The target is a zinc finger CHC2-type domain-containing protein from Betaproteobacteria, and the binder is a nanobody.

Target sequence: MRTLVPGRHGLDRFDRARLPDPLTYYAAELERLRPTGNSGRHASARCPFHDDTHPSLTVNLETGAFRCHVPECGAHGRGVLDFHMARYGLGFVAAAKELGAWRTTP

Starting nanobody: EVQLVESGGGLVQPGGSLTLSCAASGFTFSDYDMAWYRQAPGKKRELVAYIFSDGGTLYMKSVKGRFTISRDNAKNSVYLQMNSLRAEDTAVYYCAAKSYDSTPFYWGQGTLVTVSS

This is the structural model for those sequences.
């Protein structure tokens, strides 16, 4: 369902700085997490978005960006919020609340 | 029975150093990834450092360059060397263990680190 009355109220309460650190998040959420290269900025892991027998998901541990390299899956996103929304079938507000990034303002 | 026993916590001045140790038993240590987490009062538990079974390491941004995680598979132990300590490093530090093919961690009971003048 599209938003019936578009507005700014959701963006005003969202605080990106409160999102969990990507390393903290992905270490808890992913199986077979292993660094790729020597820098520690990227890792591979088993993709949770399809029945993955080889680690096919790449995550950026600095930004939270992710991409599955299996064409039939194609899961991708810019950060942990996108990942959480896709992984658990949540809308933006619900995912932000679960991740602690939804401020309660007076 | 899996056991993780942390030690080495205590009171230390800002700028000081401390080494935490975690002795592990009840699993094939060399097959497990190990980690240090911390939890300050009123805050969520957060990953500090992670060491893979093959020796690769990852650090949270605020500790990179100050903290070093290491493991000794012969002693079934993981260590956290903490240098240049700051007041914000005050927390209970937890040792954690995770097998390669699973997501649940085993947890130690924690050791308190207080950084204060």
């Amino acid at each position: 369902m599209r938003t019936l009355v578009p507005g700014r109220h959701g963006l005003d309460r969202f605080d990106r700085a409160r999102l969990p650190d990507p390393l903290t998040y992905y270490a808890a959420e992913l199986e077979r997490l292993r660094p790729t290269g020597n820098s520690g900025r990227h890792a591979s892991a088993r993709c949770p978005f399809h029945d993955d027998t080889h680690p096919s998901l790449t995550v950026n541990l600095e930004t939270g960006a992710f991409r599955c390299h299996v064409p039939e899956c194609g899961a991708h996103g810019r950060g942990v919020l996108d990942f959480h929304m896709a992984r658990y079938g949540l809308g933006f507000v619900a995912a932000a609340k679960e991740l602690g990034a939804w401020r309660t303002t007076p | 029975e899996v056991q993780l026993v942390e030690s080495g916590g205590g009171l230390v001045q800002p700028g000081g150093s401390l080494t935490l140790s975690c002795a592990a038993s009840g699993f094939t240590f060399s097959d497990y990834d190990m980690a240090w987490y911390r939890q300050a009062p009123g805050k969520k538990r957060e990953l500090v450092a992670y060491i893979f079974s093959d020796g690769g390491t990852l650090y949270m941004k605020s500790v990179k360059g100050r903290f070093t995680i290491s493991r000794d598979n012969a002693k079934n132990s993981v260590y956290l060397q903490m240098n240049s300590l700051r007041a914000e490093d005050t927390a209970v530090y937890y040792c954690a263990a995770k097998s390669y093919d699973s997501t649940p961690f085993y947890w130690g009971q924690g050791t308190l680190v207080t950084v204060s003048s």

The target site centres on a helix and loop spanning Leu23 to Pro35, with neighbours including Arg46, Leu61 and Tyr88. Numbering is sequential along each chain, with no antibody scheme, and all mutations are the nanobody's. Every structure and outcome here is predicted by computer, and none is measured.

What follows from glutamine in place of Phe52 in CDR2 and methionine in place of Thr103 in CDR3? The starting nanobody, our first working design, has no reliable pose, so its contacts are unknown.

Prediction: The variant underperforms in silico. It too lacks a reliable pose, so contacts offer no explanation.

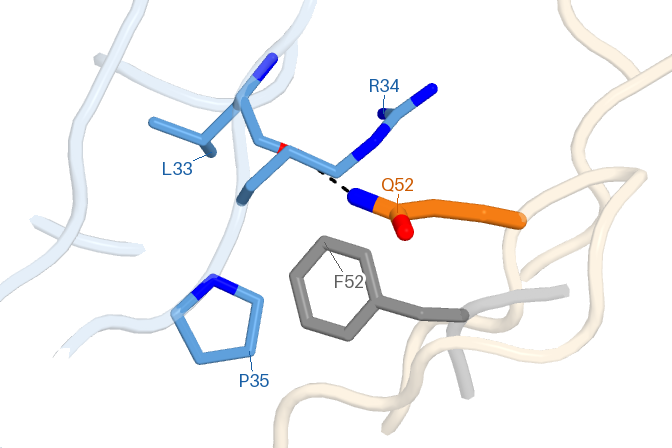
Glutamine in place of Phe52 with target Leu33, Arg34 and Pro35; the old side chain is gray, the new one orange and the target's residues blue. The close-ups each come from a single predicted structure, whose polar contacts are dashed; the description keeps to bonds found in a majority of the models.

How does the nanobody fare with valine in place of Leu58 in CDR2 and, in CDR3, threonine in place of Lys98, arginine in place of Tyr100 and tyrosine in place of Phe105?

Prediction: It is less likely to bind, by the model. Its placement stays uncertain, and no single mutation can be blamed.

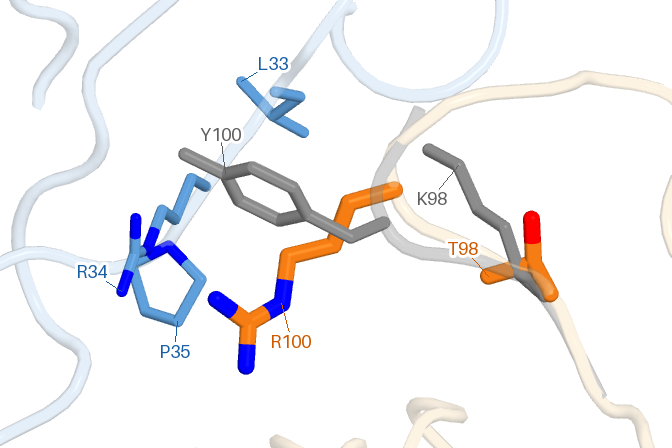
Arginine in place of Tyr100 and threonine in place of Lys98 with target Leu33 to Pro35, the old binder overlaid on the new pose.

What about tyrosine in place of Asp33, exchanging a CDR1 acid for an aromatic ring?

Prediction: The mutation is predicted to be damaging. The negative charge may matter, but no trustworthy pose emerges to show why.

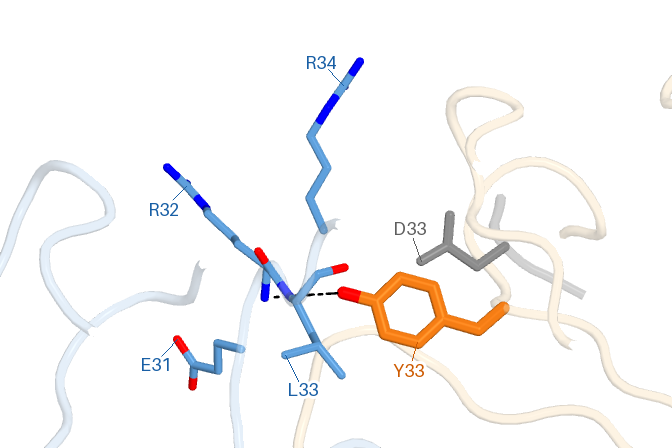
Tyrosine in place of Asp33, with target Glu31 to Arg34.

What happens with glutamate in place of both Phe52 and Tyr100?

Prediction: Trading these rings for acids underperforms in silico. The interface remains unresolved, as does the cause.

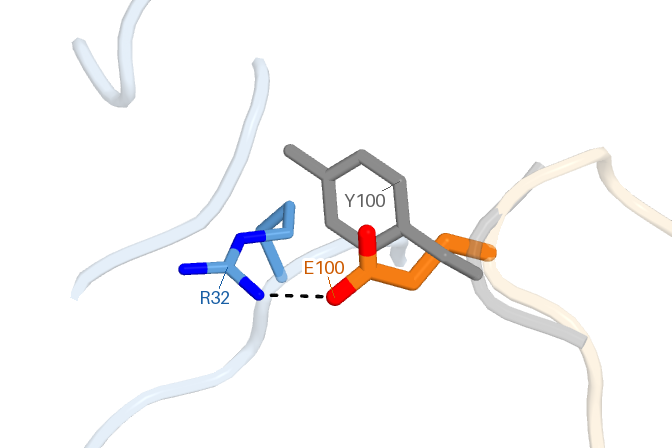
Glutamate in place of Tyr100 with target Arg32, the old binder overlaid on the new pose.

What comes of methionine in place of Leu58, histidine in place of Tyr100, alanine in place of Thr103 and tryptophan in place of Phe105?

Prediction: By the model, this variant is less likely to bind, again with no dependable pose to interpret.

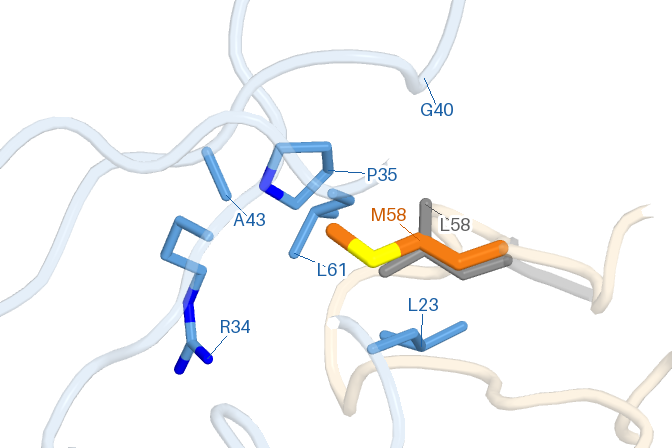
Methionine in place of Leu58, with target residues including Leu23, Pro35 and Leu61.

And methionine in place of Leu58 alone?

Prediction: This is predicted to be advantageous and becomes the working design. A credible pose appears, with Met58 against target Leu23 and Leu61. A flexible nonpolar chain plausibly suits that hydrophobic patch, though the contacts do not explain its edge over leucine. The previous variant's other mutations evidently outweigh this benefit.

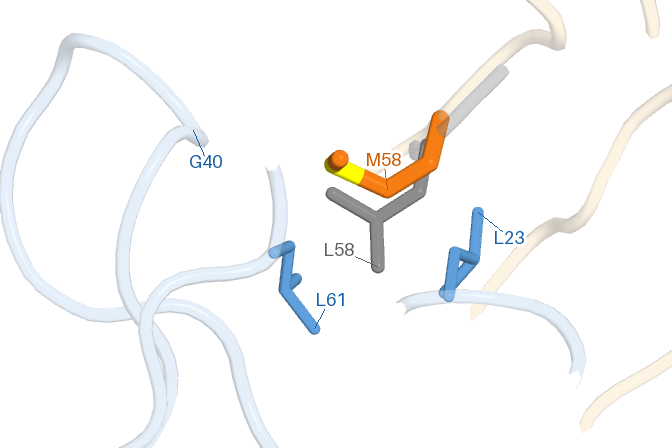
Methionine in place of Leu58, with target Leu23, Gly40 and Leu61.

What results from aspartate in place of Ser53, leucine in place of Met58, arginine in place of Lys98 and leucine in place of Pro104? In CDR2, Ser53 hydrogen-bonds to target Arg34 and Met58 covers the hydrophobic patch. In CDR3, Lys98 meets target Ala27 and the Leu30 backbone, while Pro104 has no lasting contact.

Prediction: The variant underperforms badly in silico and loses its defined pose. Undoing the methionine may contribute, but its share cannot be separated.

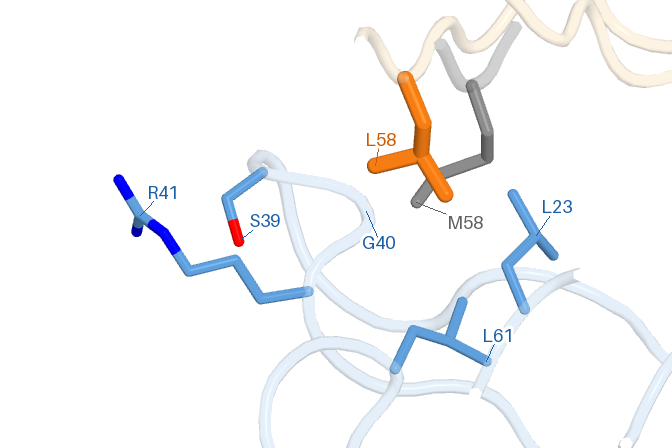
Leucine in place of Met58, with target residues including Leu23, Gly40 and Leu61.

Thr103 rests against target Glu29 and Leu30. What does tyrosine in place of Thr103 do?

Prediction: Binding becomes far less likely, by the model, and the nanobody cannot be placed reliably. A rigid ring may fit poorly where threonine sits.

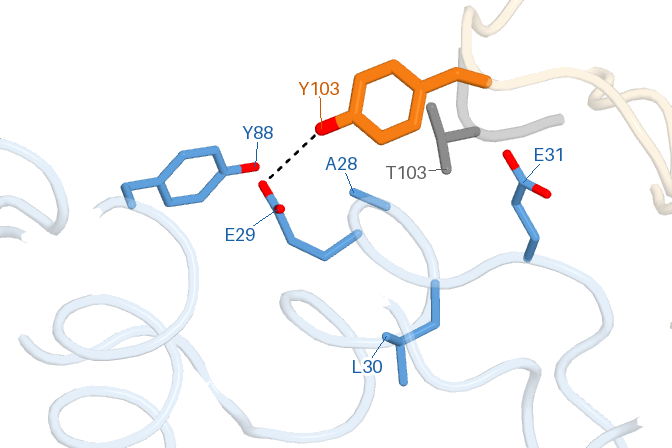
Tyrosine in place of Thr103, with target Ala28 to Glu31 and Tyr88.

What of glutamine in place of Phe52, tryptophan in place of Asp54, glutamine in place of Asp101 and lysine in place of Ser102? In CDR2, Phe52 lies across target Leu33 to Pro35 and Asp54 grazes target Arg34. In CDR3, Asp101 forms a salt bridge with target Arg32 and Ser102 brushes target Leu30 and Glu31.

Prediction: The set is predicted to be severely damaging, leaving no clear pose. Removing acids beside target arginines is one possible cause.

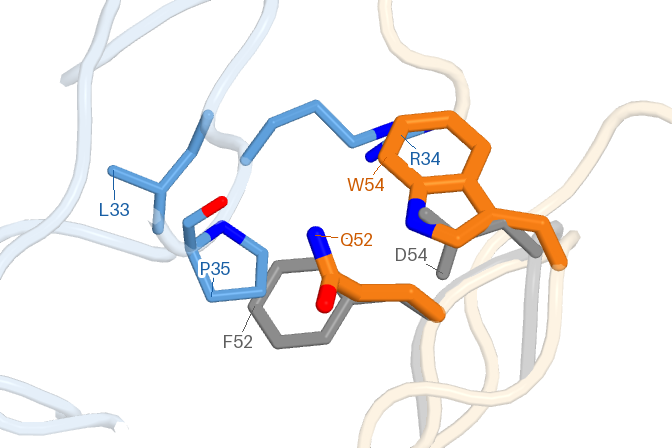
Glutamine in place of Phe52 and tryptophan in place of Asp54 with target Leu33 to Pro35, the variant overlaid on the earlier pose.

From those same contacts, what follows with threonine in place of Phe52 and glutamate in place of Asp54?

Prediction: The variant strongly outperforms in silico and becomes the working design. Both new residues lie against target Arg34, and Glu54 forms a salt bridge with it, although Ser53 loses its hydrogen bond there. Met58 extends onto target Leu33 and Pro35, and framework Lys44 bonds to the target's Leu99 backbone. Glutamate's extra reach probably helps the charges pair, while the smaller threonine may let the loop settle; neither is tested alone.

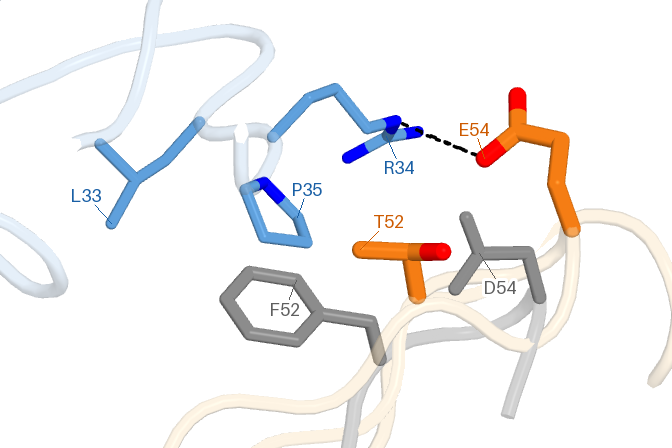
Threonine in place of Phe52 and glutamate in place of Asp54, with target Leu33 to Pro35.

Thr52 now touches target Arg34, and Lys98 hydrogen-bonds to the target backbone at Ala27 and Leu30. What happens with glutamate in place of Thr52 and phenylalanine in place of Lys98?

Prediction: The model makes binding much less likely and finds no convincing pose. Phenylalanine's ring cannot donate lysine's hydrogen bonds, and another acid may crowd Glu54; either could be responsible.

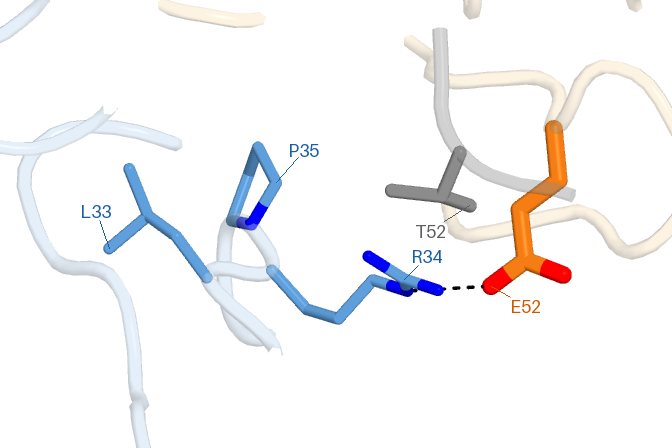
Glutamate in place of Thr52, with target Leu33 to Pro35.

How about threonine in place of Ser53, leucine in place of both Met58 and Tyr100, and arginine in place of Thr103? Ser53 skims target Arg34, Met58 covers the hydrophobic patch, Tyr100 leans on target Arg32, and Thr103 now has no steady partner.

Prediction: The combination is predicted to be advantageous and is carried forward as the working design. Thr53, Leu58 and Leu100 keep their predecessors' contacts. Arg103 forms a salt bridge with target Glu29 and a hydrogen bond to target Tyr88, despite the like charge of target Arg87 nearby. Asp101 gains a salt bridge to target Arg46 while nearing target Glu31, and framework Lys64 bonds to the target's Ser39 backbone. These polar links could explain the gain, though no mutation is isolated.

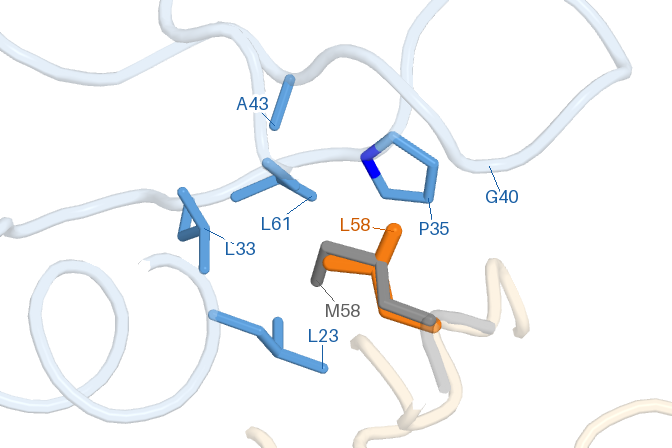
Leucine in place of Met58, with target residues including Leu23, Leu33, Pro35 and Leu61.

Leu58 nestles among target Leu23, Leu33, Pro35 and Leu61. What does asparagine in place of Leu58 bring?

Prediction: It underperforms sharply in silico. Asn58 hydrogen-bonds to the target's Gly40 backbone but leaves target Leu33 and Leu61, and Asp101 loses target Arg46. The new bond apparently cannot repay the cost of putting a polar amide in a hydrophobic patch.

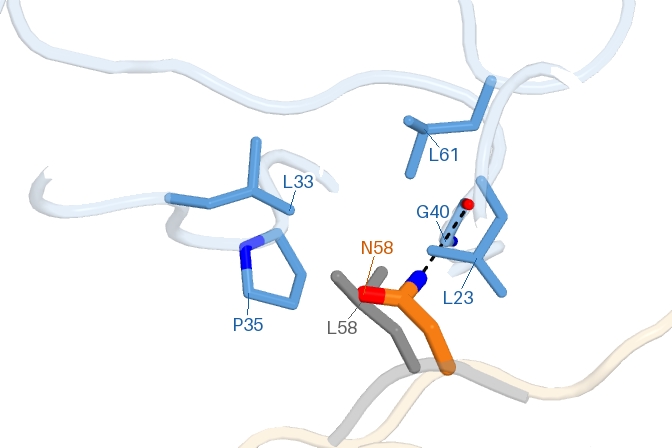
Asparagine in place of Leu58, with target Leu23, Leu33, Pro35, Gly40 and Leu61.

Next door, Tyr59 lightly touches target Leu23. What about leucine in place of Tyr59?

Prediction: The mutation is predicted to be tolerated, with no clear change, and is not kept. Leu59 makes the same glancing contact, suggesting that this position contributes little.

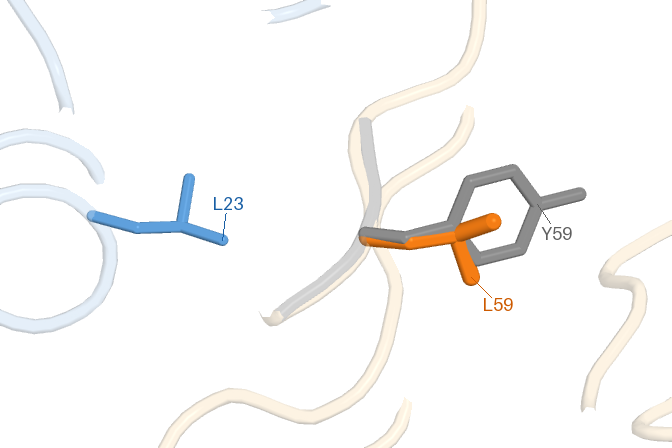
Leucine in place of Tyr59, with target Leu23.

Gly56 in CDR2 just reaches target Pro35, and Leu100 rests on target Arg32. What comes of methionine in place of Gly56 and tyrosine in place of Leu100?

Prediction: The variant is less likely to bind, by the model. Met56 presses on target Pro35 and Tyr100 retains target Arg32, but Asp101 parts from target Glu31 and Arg46. Losing the Arg46 salt bridge may outweigh the added packing and eased repulsion.

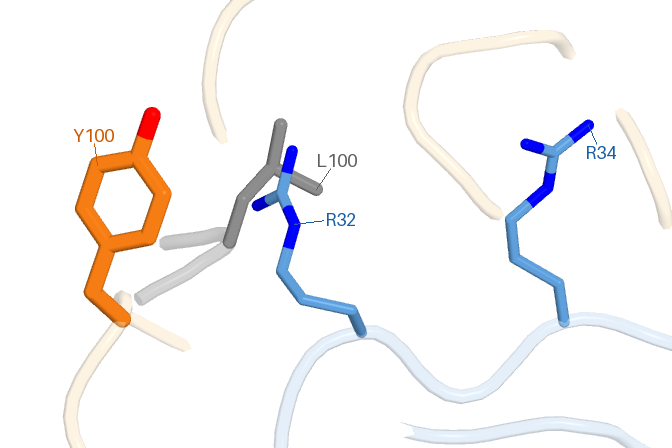
Tyrosine in place of Leu100, with target Arg32 and Arg34.

Thr52 contacts target Arg34, and Ser102 skirts target Glu31. What happens with asparagine in place of Thr52 and aspartate in place of Ser102?

Prediction: The pair is predicted to be highly damaging. Asn52 bonds to the backbone of target Leu33, a residue the nanobody's Tyr50 now also touches. However, Asp102 sits near the like-charged target Glu31, and salt bridges vanish from the nanobody's Asp33 to target Arg34 and from Asp101 to target Arg32 and Arg46. Repulsion or shifted loops may disrupt that network.

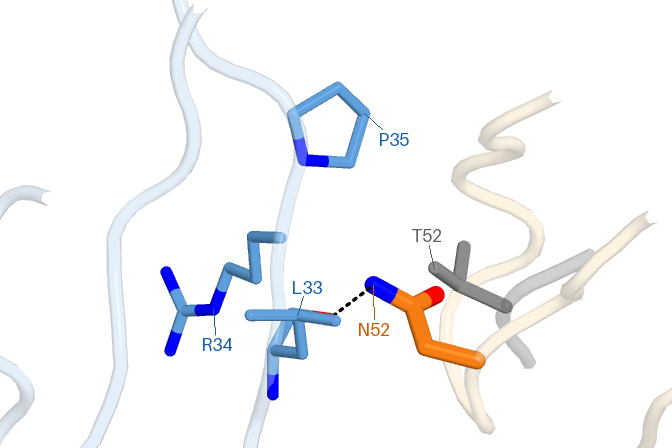
Asparagine in place of Thr52, with target Leu33 to Pro35.

What about phenylalanine in place of Thr52 and aspartate in place of Glu54? Both current residues lie against target Arg34, Glu54 with a salt bridge.

Prediction: This reversion underperforms heavily in silico, and the pose becomes uncertain. That supports the value of the threonine and glutamate pair without separating their roles.

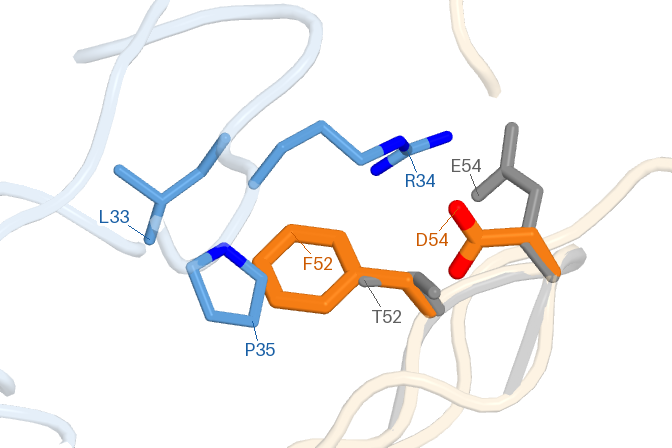
Phenylalanine in place of Thr52 and aspartate in place of Glu54 with target Leu33 to Pro35, the variant overlaid on the earlier pose.

What does serine in place of Leu100 do, given leucine's contact with target Arg32?

Prediction: The variant is about as likely to bind, by the model, and the working design stands. Ser100 makes a backbone-to-backbone hydrogen bond with target Arg32, the nanobody's Phe105 gains contact with target Ala28, and Asp101 no longer lies near target Glu31. These changes may offset the lost packing.

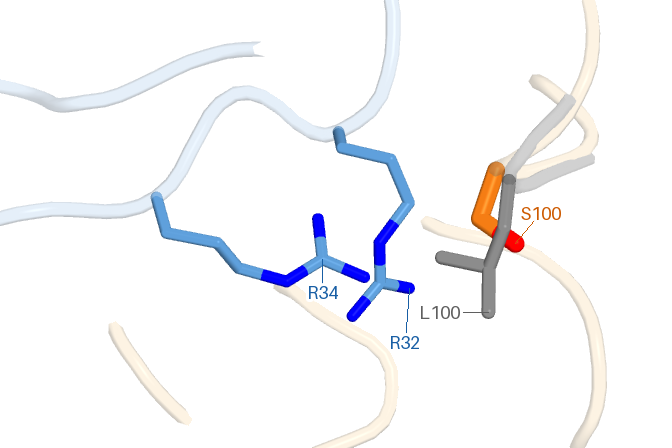
Serine in place of Leu100, with target Arg32 and Arg34.

The best design overall carries threonine in place of both Phe52 and Ser53, glutamate in place of Asp54, leucine in place of Tyr100 and arginine in place of Thr103. It far outperforms the start in silico, with a confidently modelled interface.

Final nanobody: EVQLVESGGGLVQPGGSLTLSCAASGFTFSDYDMAWYRQAPGKKRELVAYITTEGGTLYMKSVKGRFTISRDNAKNSVYLQMNSLRAEDTAVYYCAAKSLDSRPFYWGQGTLVTVSS

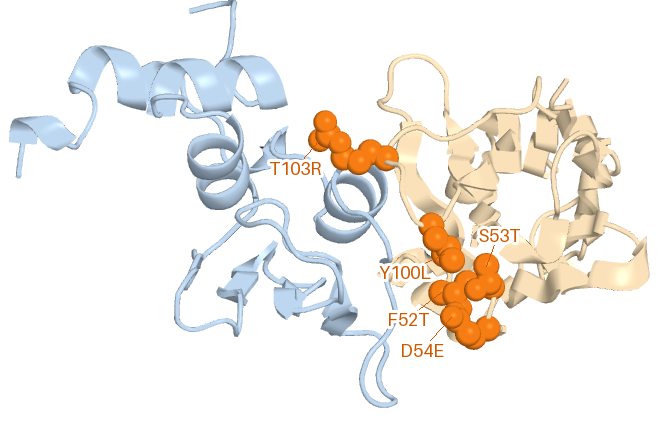
The final complex, with the target pale blue, the binder pale orange and side chains that differ from the start as orange spheres.

The predictions favor a binder that meets this target's arginines with acids: Asp33 and Glu54 for target Arg34, with a compact Thr52 alongside, and Asp101 for target Arg32 and Arg46. They favor leucine or methionine at position 58, against target Leu23, Leu33, Pro35 and Leu61. The preferred model also pairs Arg103 with target Glu29 and Tyr88, bonds Lys44, Lys64 and Lys98 to the target backbone, and lays the nanobody's Leu47, Tyr50 and Phe105 along the target helix. Positions 59 and 100 appear more forgiving.

The predictions argue against polar asparagine at 58 and tyrosine at 103. Less certainly, because the mutations come in groups, they disfavor an acid at 102 beside target Glu31, replacing Lys98, and changes that cost the salt bridges to the target's arginines.